# Antibody variants against an acidic face of CdiI

This site on CdiI, a protein from Gammaproteobacteria, crowds glutamates and an aspartate along a helix, beside nonpolar side chains and exposed backbone. Carboxylates are costly to remove from water, so a binder must cover the surface without leaving buried charges unpaired. All structures and binding outcomes here were computed, not measured.

Target sequence: MSSQPTLEEWNFQVLMLIQALVGAISANFRMIALLWDGDEWVLRFYLEESNEEDVEEIEDVVCQYTAYQGSSLRCRSELIVGRERLPGLSEVGRVVYRRRESFDI

Starting antibody Fv: VH: QVQLVQSGAEVKKPGASVKVSCKASGYTFTSYKMNWMRQAPGQGLEWMGWIRAKRRFTKYADKFQGRVTFTLDTSISTAYMELSRLRSDDTAVYYCARQNYYLGGALDYWGQGTLVTVSS VL: DVVMTQSPLSLPVTLGQPASISCRSSQSLVRLLGKNRLHWYLQKPGQSPQLLIYKASERASGVPDRFSGSGSGTDFTLKISRVEAEDVGVYYCMQSRQPPFTFGQGTKLEIK

Residues are numbered sequentially along each chain, with HC and LC marking the binder's heavy and light chains. Each round was compared with the parent, the best design up to that point.

## Round 1

HC Lys54 to His was paired with LC Arg37 to Ile. The lysine had formed salt bridges with target Glu53 and Glu57, the arginine with target Glu59. Introduced together, the changes compromised predicted affinity. No reliable pose emerged, but removing two positive charges plausibly weakened attraction to the acidic helix.

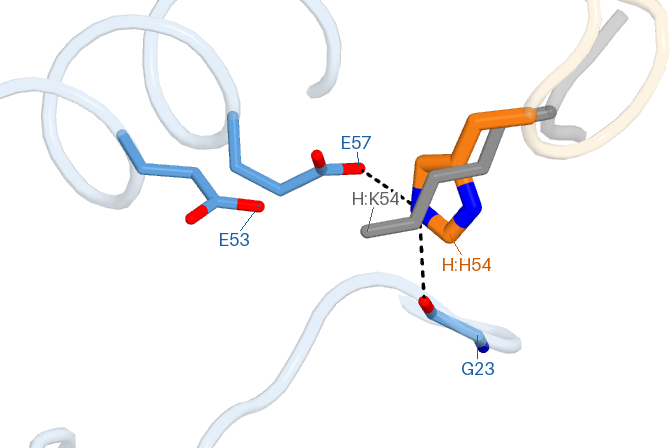
HC Lys54 to His, with the old side chain gray, the new one orange, and target Gly23, Glu53 and Glu57 blue. The close-ups each come from a single predicted structure, whose polar contacts are dashed; the text goes by what most predictions agree on, which may be fewer bonds.

## Round 2

HC Tyr101 to Phe removed the hydroxyl from a CDR-H3 ring lying against target Glu52, Glu53 and Glu56. The change did not appreciably alter predicted affinity. Phenylalanine kept the latter two contacts, suggesting that the hydroxyl contributed little.

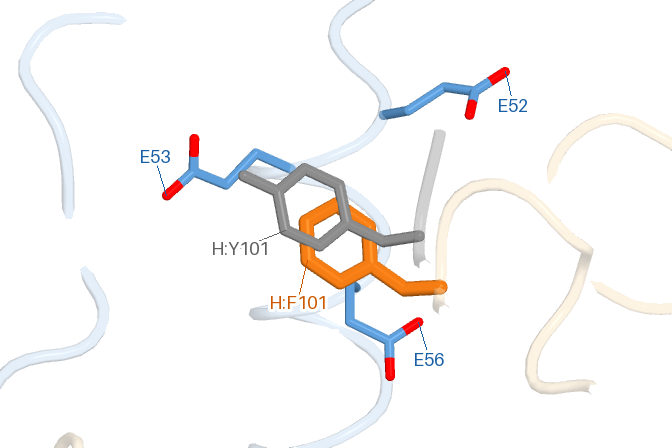
HC Tyr101 to Phe beside target Glu52, Glu53 and Glu56.

## Round 3

LC Arg97 to Lys and LC Pro99 to Thr altered CDR-L3 residues that had no stable target contact. The outcome was no real change in predicted binding. Neither replacement engaged the target, which probably explained the tolerance.

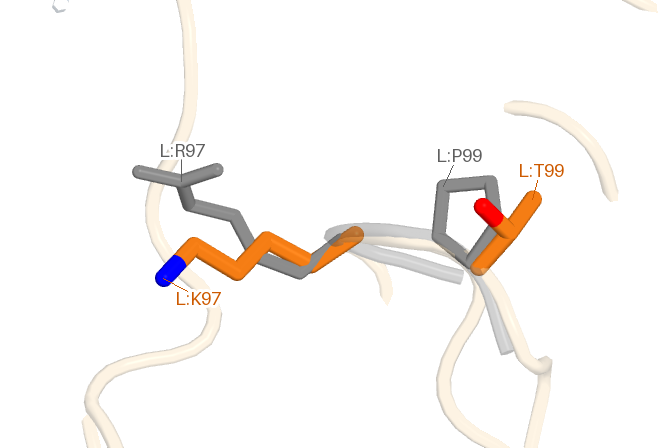
LC Arg97 to Lys and Pro99 to Thr, with no target residue near enough to draw.

## Round 4

HC Arg52 to Lys replaced a CDR-H2 residue that bridged target Glu57 and Asp60. In the binder, it gave improved predicted affinity, and the variant became the parent. Lysine kept both salt bridges, while HC Phe57 lost contact with target Cys63. These contacts did not explain the gain.

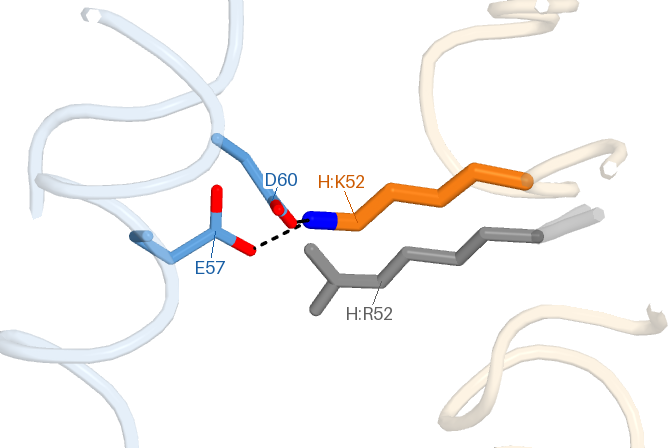
HC Arg52 to Lys beside target Glu57 and Asp60.

## Round 5

LC Leu33 to Tyr changed a CDR-L1 residue resting on target Val55 and Leu79. The change sharply decreased predicted affinity. The complex could not be placed with confidence; the larger ring may have fitted poorly in this parent's binding geometry.

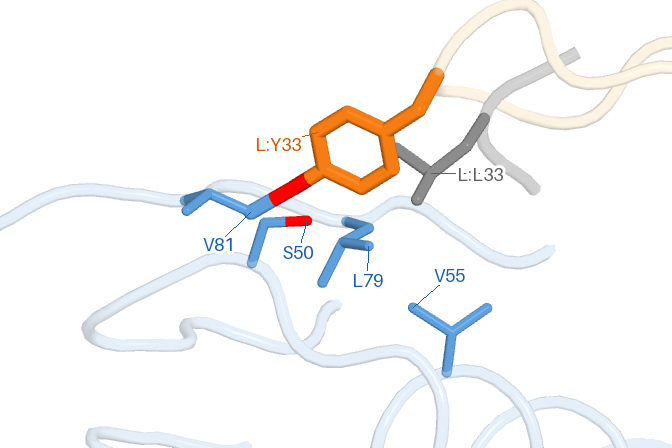
LC Leu33 to Tyr near target Ser50, Val55, Leu79 and Val81.

## Round 6

HC Phe57 to Ile accompanied LC Leu32 to Asn. The phenylalanine had touched target Gln64, and the leucine target Val55, Ile58 and Ser77. The outcome was a large loss of predicted binding, with no dependable pose. A polar amide probably suited the leucine's largely nonpolar patch poorly, although neither change was tested alone.

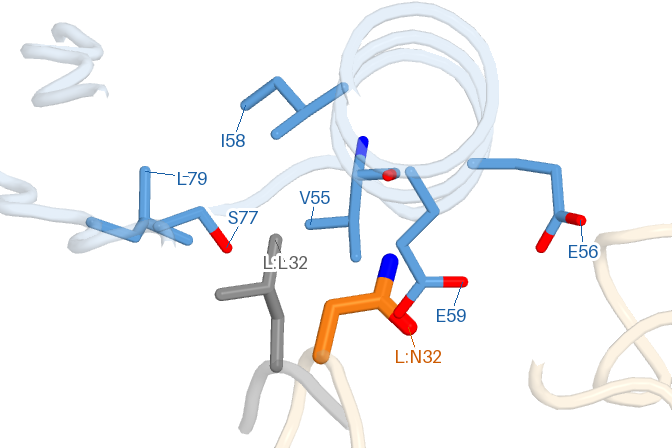
LC Leu32 to Asn, laid onto the parent's pose, near target Val55, Ile58, Ser77 and Leu79.

## Round 7

HC Lys52 to Arg came with HC Arg55 to Leu. The lysine had bridged target Glu57 and Asp60. HC Arg55 had hydrogen-bonded to the target's Ala20 backbone, lain against its Gly23 and Ala24, and paired with its Glu57. Introduced together, the changes severely compromised predicted affinity and left the pose uncertain. Reversing round 4 probably cost something, and leucine could supply none of arginine's polar bonds.

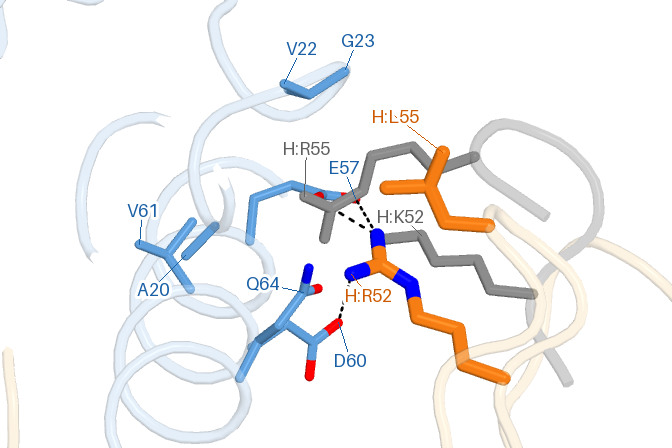
HC Lys52 to Arg and Arg55 to Leu near target Ala20, Gly23, Glu57 and Asp60.

## Round 8

HC Tyr101 to Phe was tried in the parent carrying HC Lys52, where the tyrosine still touched target Glu52, Glu53 and Glu56. The change left predicted affinity about the same. Phenylalanine retained those contacts, again suggesting a dispensable hydroxyl.

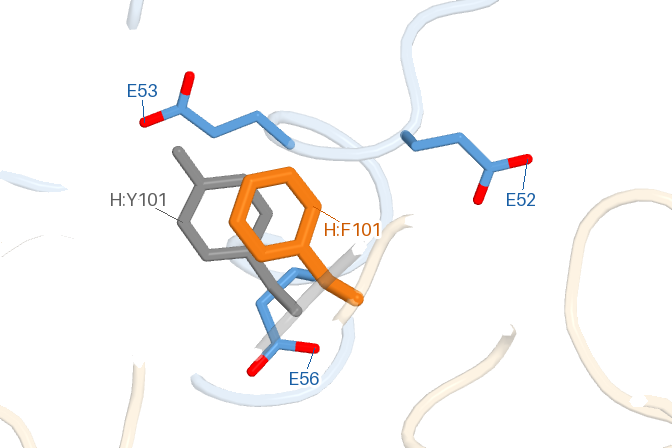
HC Tyr101 to Phe with target Glu52, Glu53 and Glu56.

## Round 9

HC Gly104 to Asn was combined with LC Arg37 to Asn. The glycine had no lasting target contact, while the arginine paired with target Glu59. The outcome was essentially unchanged predicted binding. Neither asparagine made a stable contact, so the salt bridge appeared expendable here, perhaps because LC Arg31 also served that glutamate.

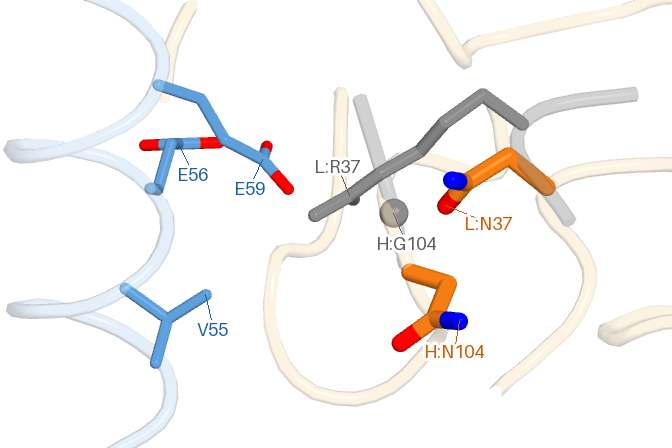
HC Gly104 to Asn and LC Arg37 to Asn near target Val55, Glu56 and Glu59.

## Round 10

HC Arg55 to Asn joined LC Leu32 to Gln. The arginine had bonded to target Glu57 and the Ala20 backbone, and the leucine had covered target Val55, Ile58 and Ser77. In the binder, the pair gave much poorer predicted affinity and no trustworthy pose. Asparagine lacked arginine's reach and charge, and glutamine brought polarity to a nonpolar patch; either could have been responsible.

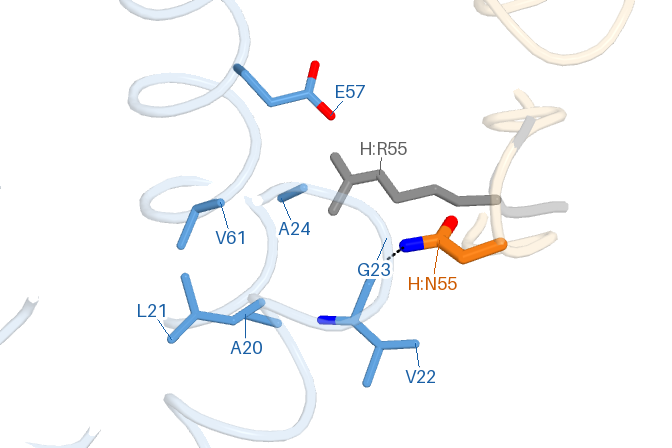
HC Arg55 to Asn near target Ala20, Gly23, Ala24 and Glu57.

## Round 11

HC Tyr101 to Val removed the ring lying against target Glu52, Glu53 and Glu56. The change made no real difference to predicted affinity. Valine still touched target Glu52 and Glu56, while HC Tyr102 gained packing and a hydrogen bond with target Glu53. The neighbour may have compensated for the smaller side chain.

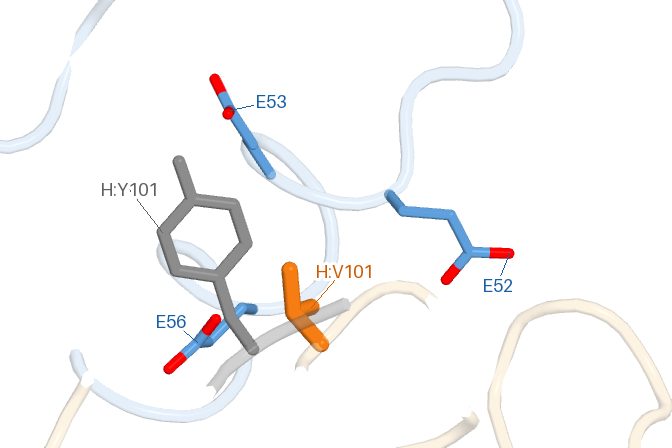
HC Tyr101 to Val beside target Glu52, Glu53 and Glu56.

## Round 12

HC Arg55 to Gly was paired with LC Arg37 to Pro. The former arginine had engaged target Ala20, Gly23, Ala24 and Glu57, the latter target Glu59. The outcome was a steep loss of predicted binding, and the pose was unresolved. Given round 9, losing HC Arg55 was a likely cause, though proline might also have distorted CDR-L1.

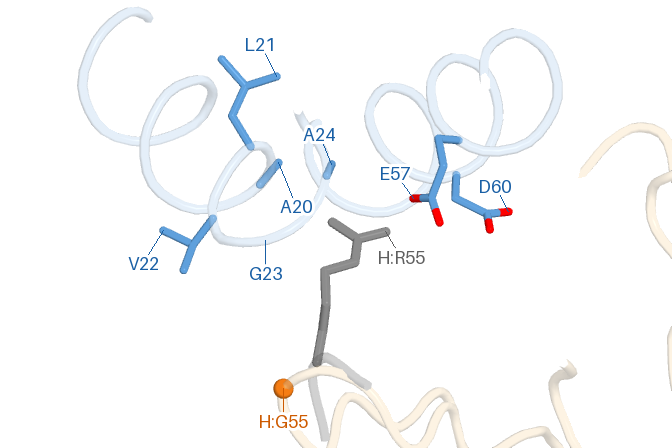
HC Arg55 to Gly, laid onto the parent's pose, near target Ala20, Gly23, Ala24 and Glu57.

## Round 13

HC Lys33 to Asn came with HC Tyr101 to Arg. The CDR-H1 lysine had paired with target Asp60, and the tyrosine had lain against target Glu52, Glu53 and Glu56. Introduced together, the changes improved predicted affinity, and both were carried forward.

The pose shifted. Asparagine made no stable contact, but HC Arg101 formed salt bridges with target Glu53, Glu57 and Asp60 and lay against Glu56. HC Lys52 lost its salt bridges, while HC Phe57 gained contact with target Ala67 and Tyr68. A cation plausibly suited the acidic cluster better than the neutral residues tried there, although the two changes were not separated.

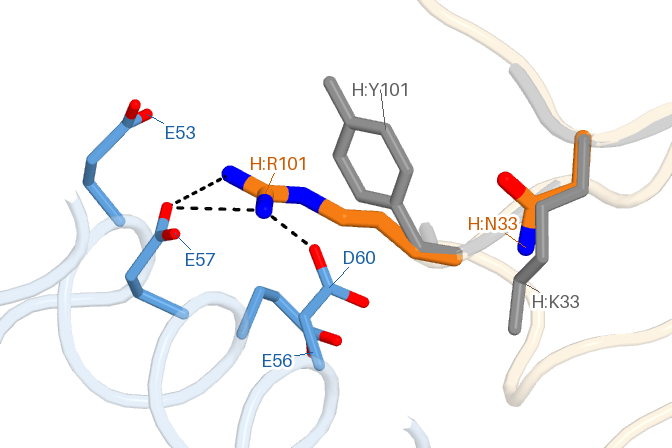
HC Lys33 to Asn and Tyr101 to Arg, with the old binder laid onto the new pose, near target Glu53, Glu56, Glu57 and Asp60.

## Round 14

HC Phe57 to Met accompanied LC Arg97 to Phe. The ring had touched target Gln64, Ala67 and Tyr68, and the arginine now hydrogen-bonded to the backbone of target Cys75. The changes greatly decreased predicted affinity. Methionine retained only target Tyr68, and the new phenylalanine merely grazed target Cys63. Reduced packing, the missing backbone bond, or both may have accounted for the loss.

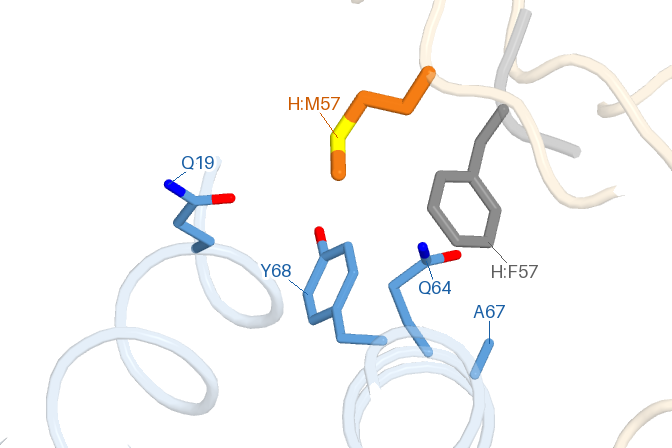
HC Phe57 to Met near target Gln19, Gln64, Ala67 and Tyr68.

## Round 15

HC Phe57 to Leu was combined with LC Leu33 to Tyr. The phenylalanine had touched target Gln64, Ala67 and Tyr68, while LC Leu33 now only brushed target Val55 and Leu79. The outcome was a gain in predicted binding, and this variant became the parent.

HC Leu57 kept only target Gln64, but LC Tyr33 settled against target Val55 and Leu79, and LC Phe101 reached target Cys63. The same tyrosine had fared badly in round 5. The shifted pose or the accompanying leucine may have made room for it.

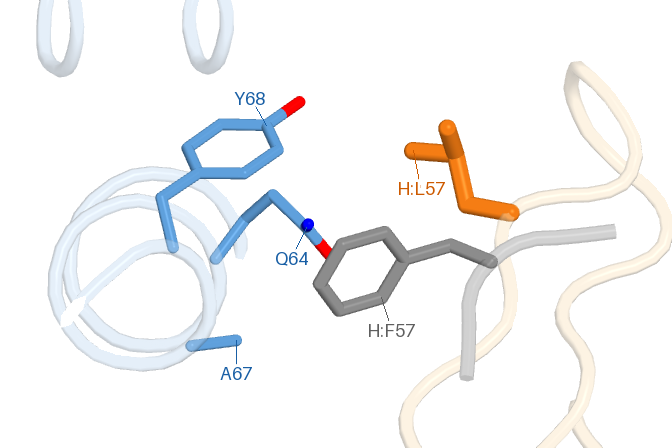
HC Phe57 to Leu near target Gln64, Ala67 and Tyr68.

## Round 16

HC Lys59 to Leu joined LC Arg97 to Met. The original residues had hydrogen-bonded to the target backbone at Ala67 and Cys75, respectively. In the binder, the pair gave severely compromised predicted affinity. Leucine still touched target Ala67, and methionine skimmed target Cys63. Neither side chain could donate a hydrogen bond, a loss that new salt bridges elsewhere apparently did not offset.

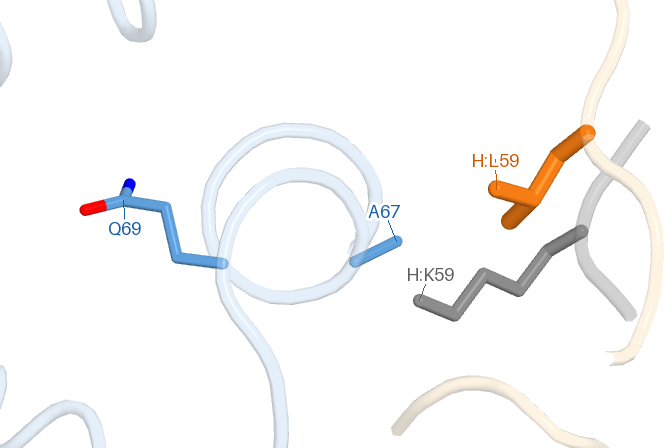
HC Lys59 to Leu near target Ala67 and Gln69.

## Round 17

LC Arg31 to Asp came with LC Arg97 to Lys. The first arginine had paired with target Glu59, and the second had bonded to the target's Cys75 backbone. The changes sharply decreased predicted affinity, leaving no reliable pose. Aspartate probably repelled the glutamate. The lysine, tolerated in round 3, could also have mattered now that its position contacted the target.

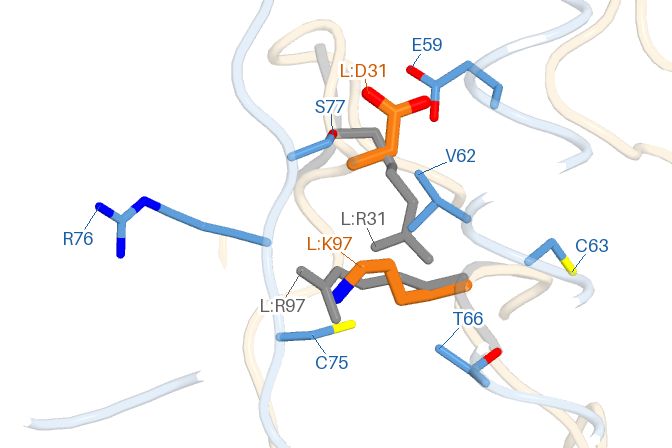
LC Arg31 to Asp and Arg97 to Lys, laid onto the parent's pose, near target Glu59, Cys63 and Cys75.

## Round 18

HC Arg101 to Pro was paired with LC Pro99 to Ile. The arginine had bridged target Glu57 and Asp60, and the proline had rested on target Thr66 and Ala67. The outcome was a large loss of predicted binding, with an uncertain pose. Removing the cation was a likely cause, though either change could have reshaped its loop.

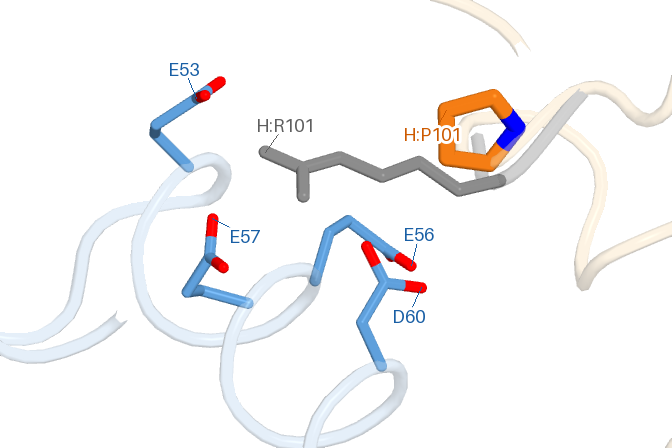
HC Arg101 to Pro, laid onto the parent's pose, near target Glu53, Glu56, Glu57 and Asp60.

## What this target wants from a binder

The best design came from round 15, with predicted binding far better than the start. It carried HC Lys33 to Asn, Arg52 to Lys, Phe57 to Leu and Tyr101 to Arg, together with LC Leu33 to Tyr.

Final sequence: VH: QVQLVQSGAEVKKPGASVKVSCKASGYTFTSYNMNWMRQAPGQGLEWMGWIKAKRRLTKYADKFQGRVTFTLDTSISTAYMELSRLRSDDTAVYYCARQNRYLGGALDYWGQGTLVTVSS VL: DVVMTQSPLSLPVTLGQPASISCRSSQSLVRLYGKNRLHWYLQKPGQSPQLLIYKASERASGVPDRFSGSGSGTDFTLKISRVEAEDVGVYYCMQSRQPPFTFGQGTKLEIK

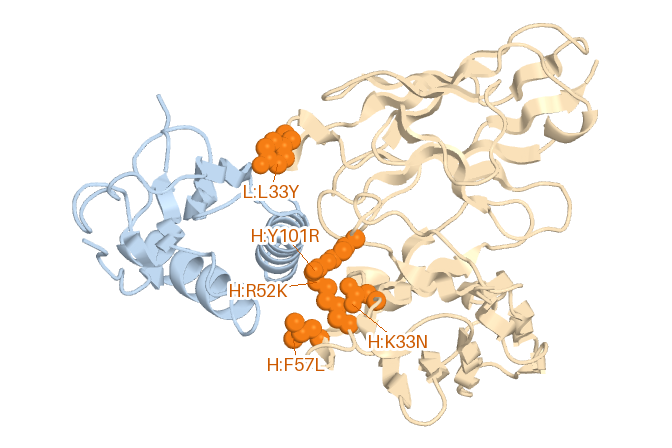
The final complex, with the target pale blue, the binder pale orange and side chains that differ from the start as orange spheres.

The predictions favored well-placed cations along the acidic helix: HC Arg101 at target Glu57 and Asp60, and LC Arg31 at target Glu59. Not every salt bridge seemed necessary, since those of HC Lys33 and LC Arg37 could each be lost in a paired change without net penalty.

They also favored long hydrogen-bond donors reaching the target backbone. In the final complex, HC Arg55 bonded to target Gln19 and Val22, HC Lys59 to target Ala67, and LC Arg97 to target Cys75. Nonpolar packing came from LC Leu32 and Tyr33 around target Val55, Ile58 and Leu79, though tyrosine was favored only alongside HC Leu57 in the shifted pose.

The predictions argued against shortening HC Arg55, stripping out the other backbone-binding donors, or placing an amide at LC position 32, an acid at LC position 31 or proline at HC position 101. Each of those warnings came from paired changes, so the individual costs remained inferences.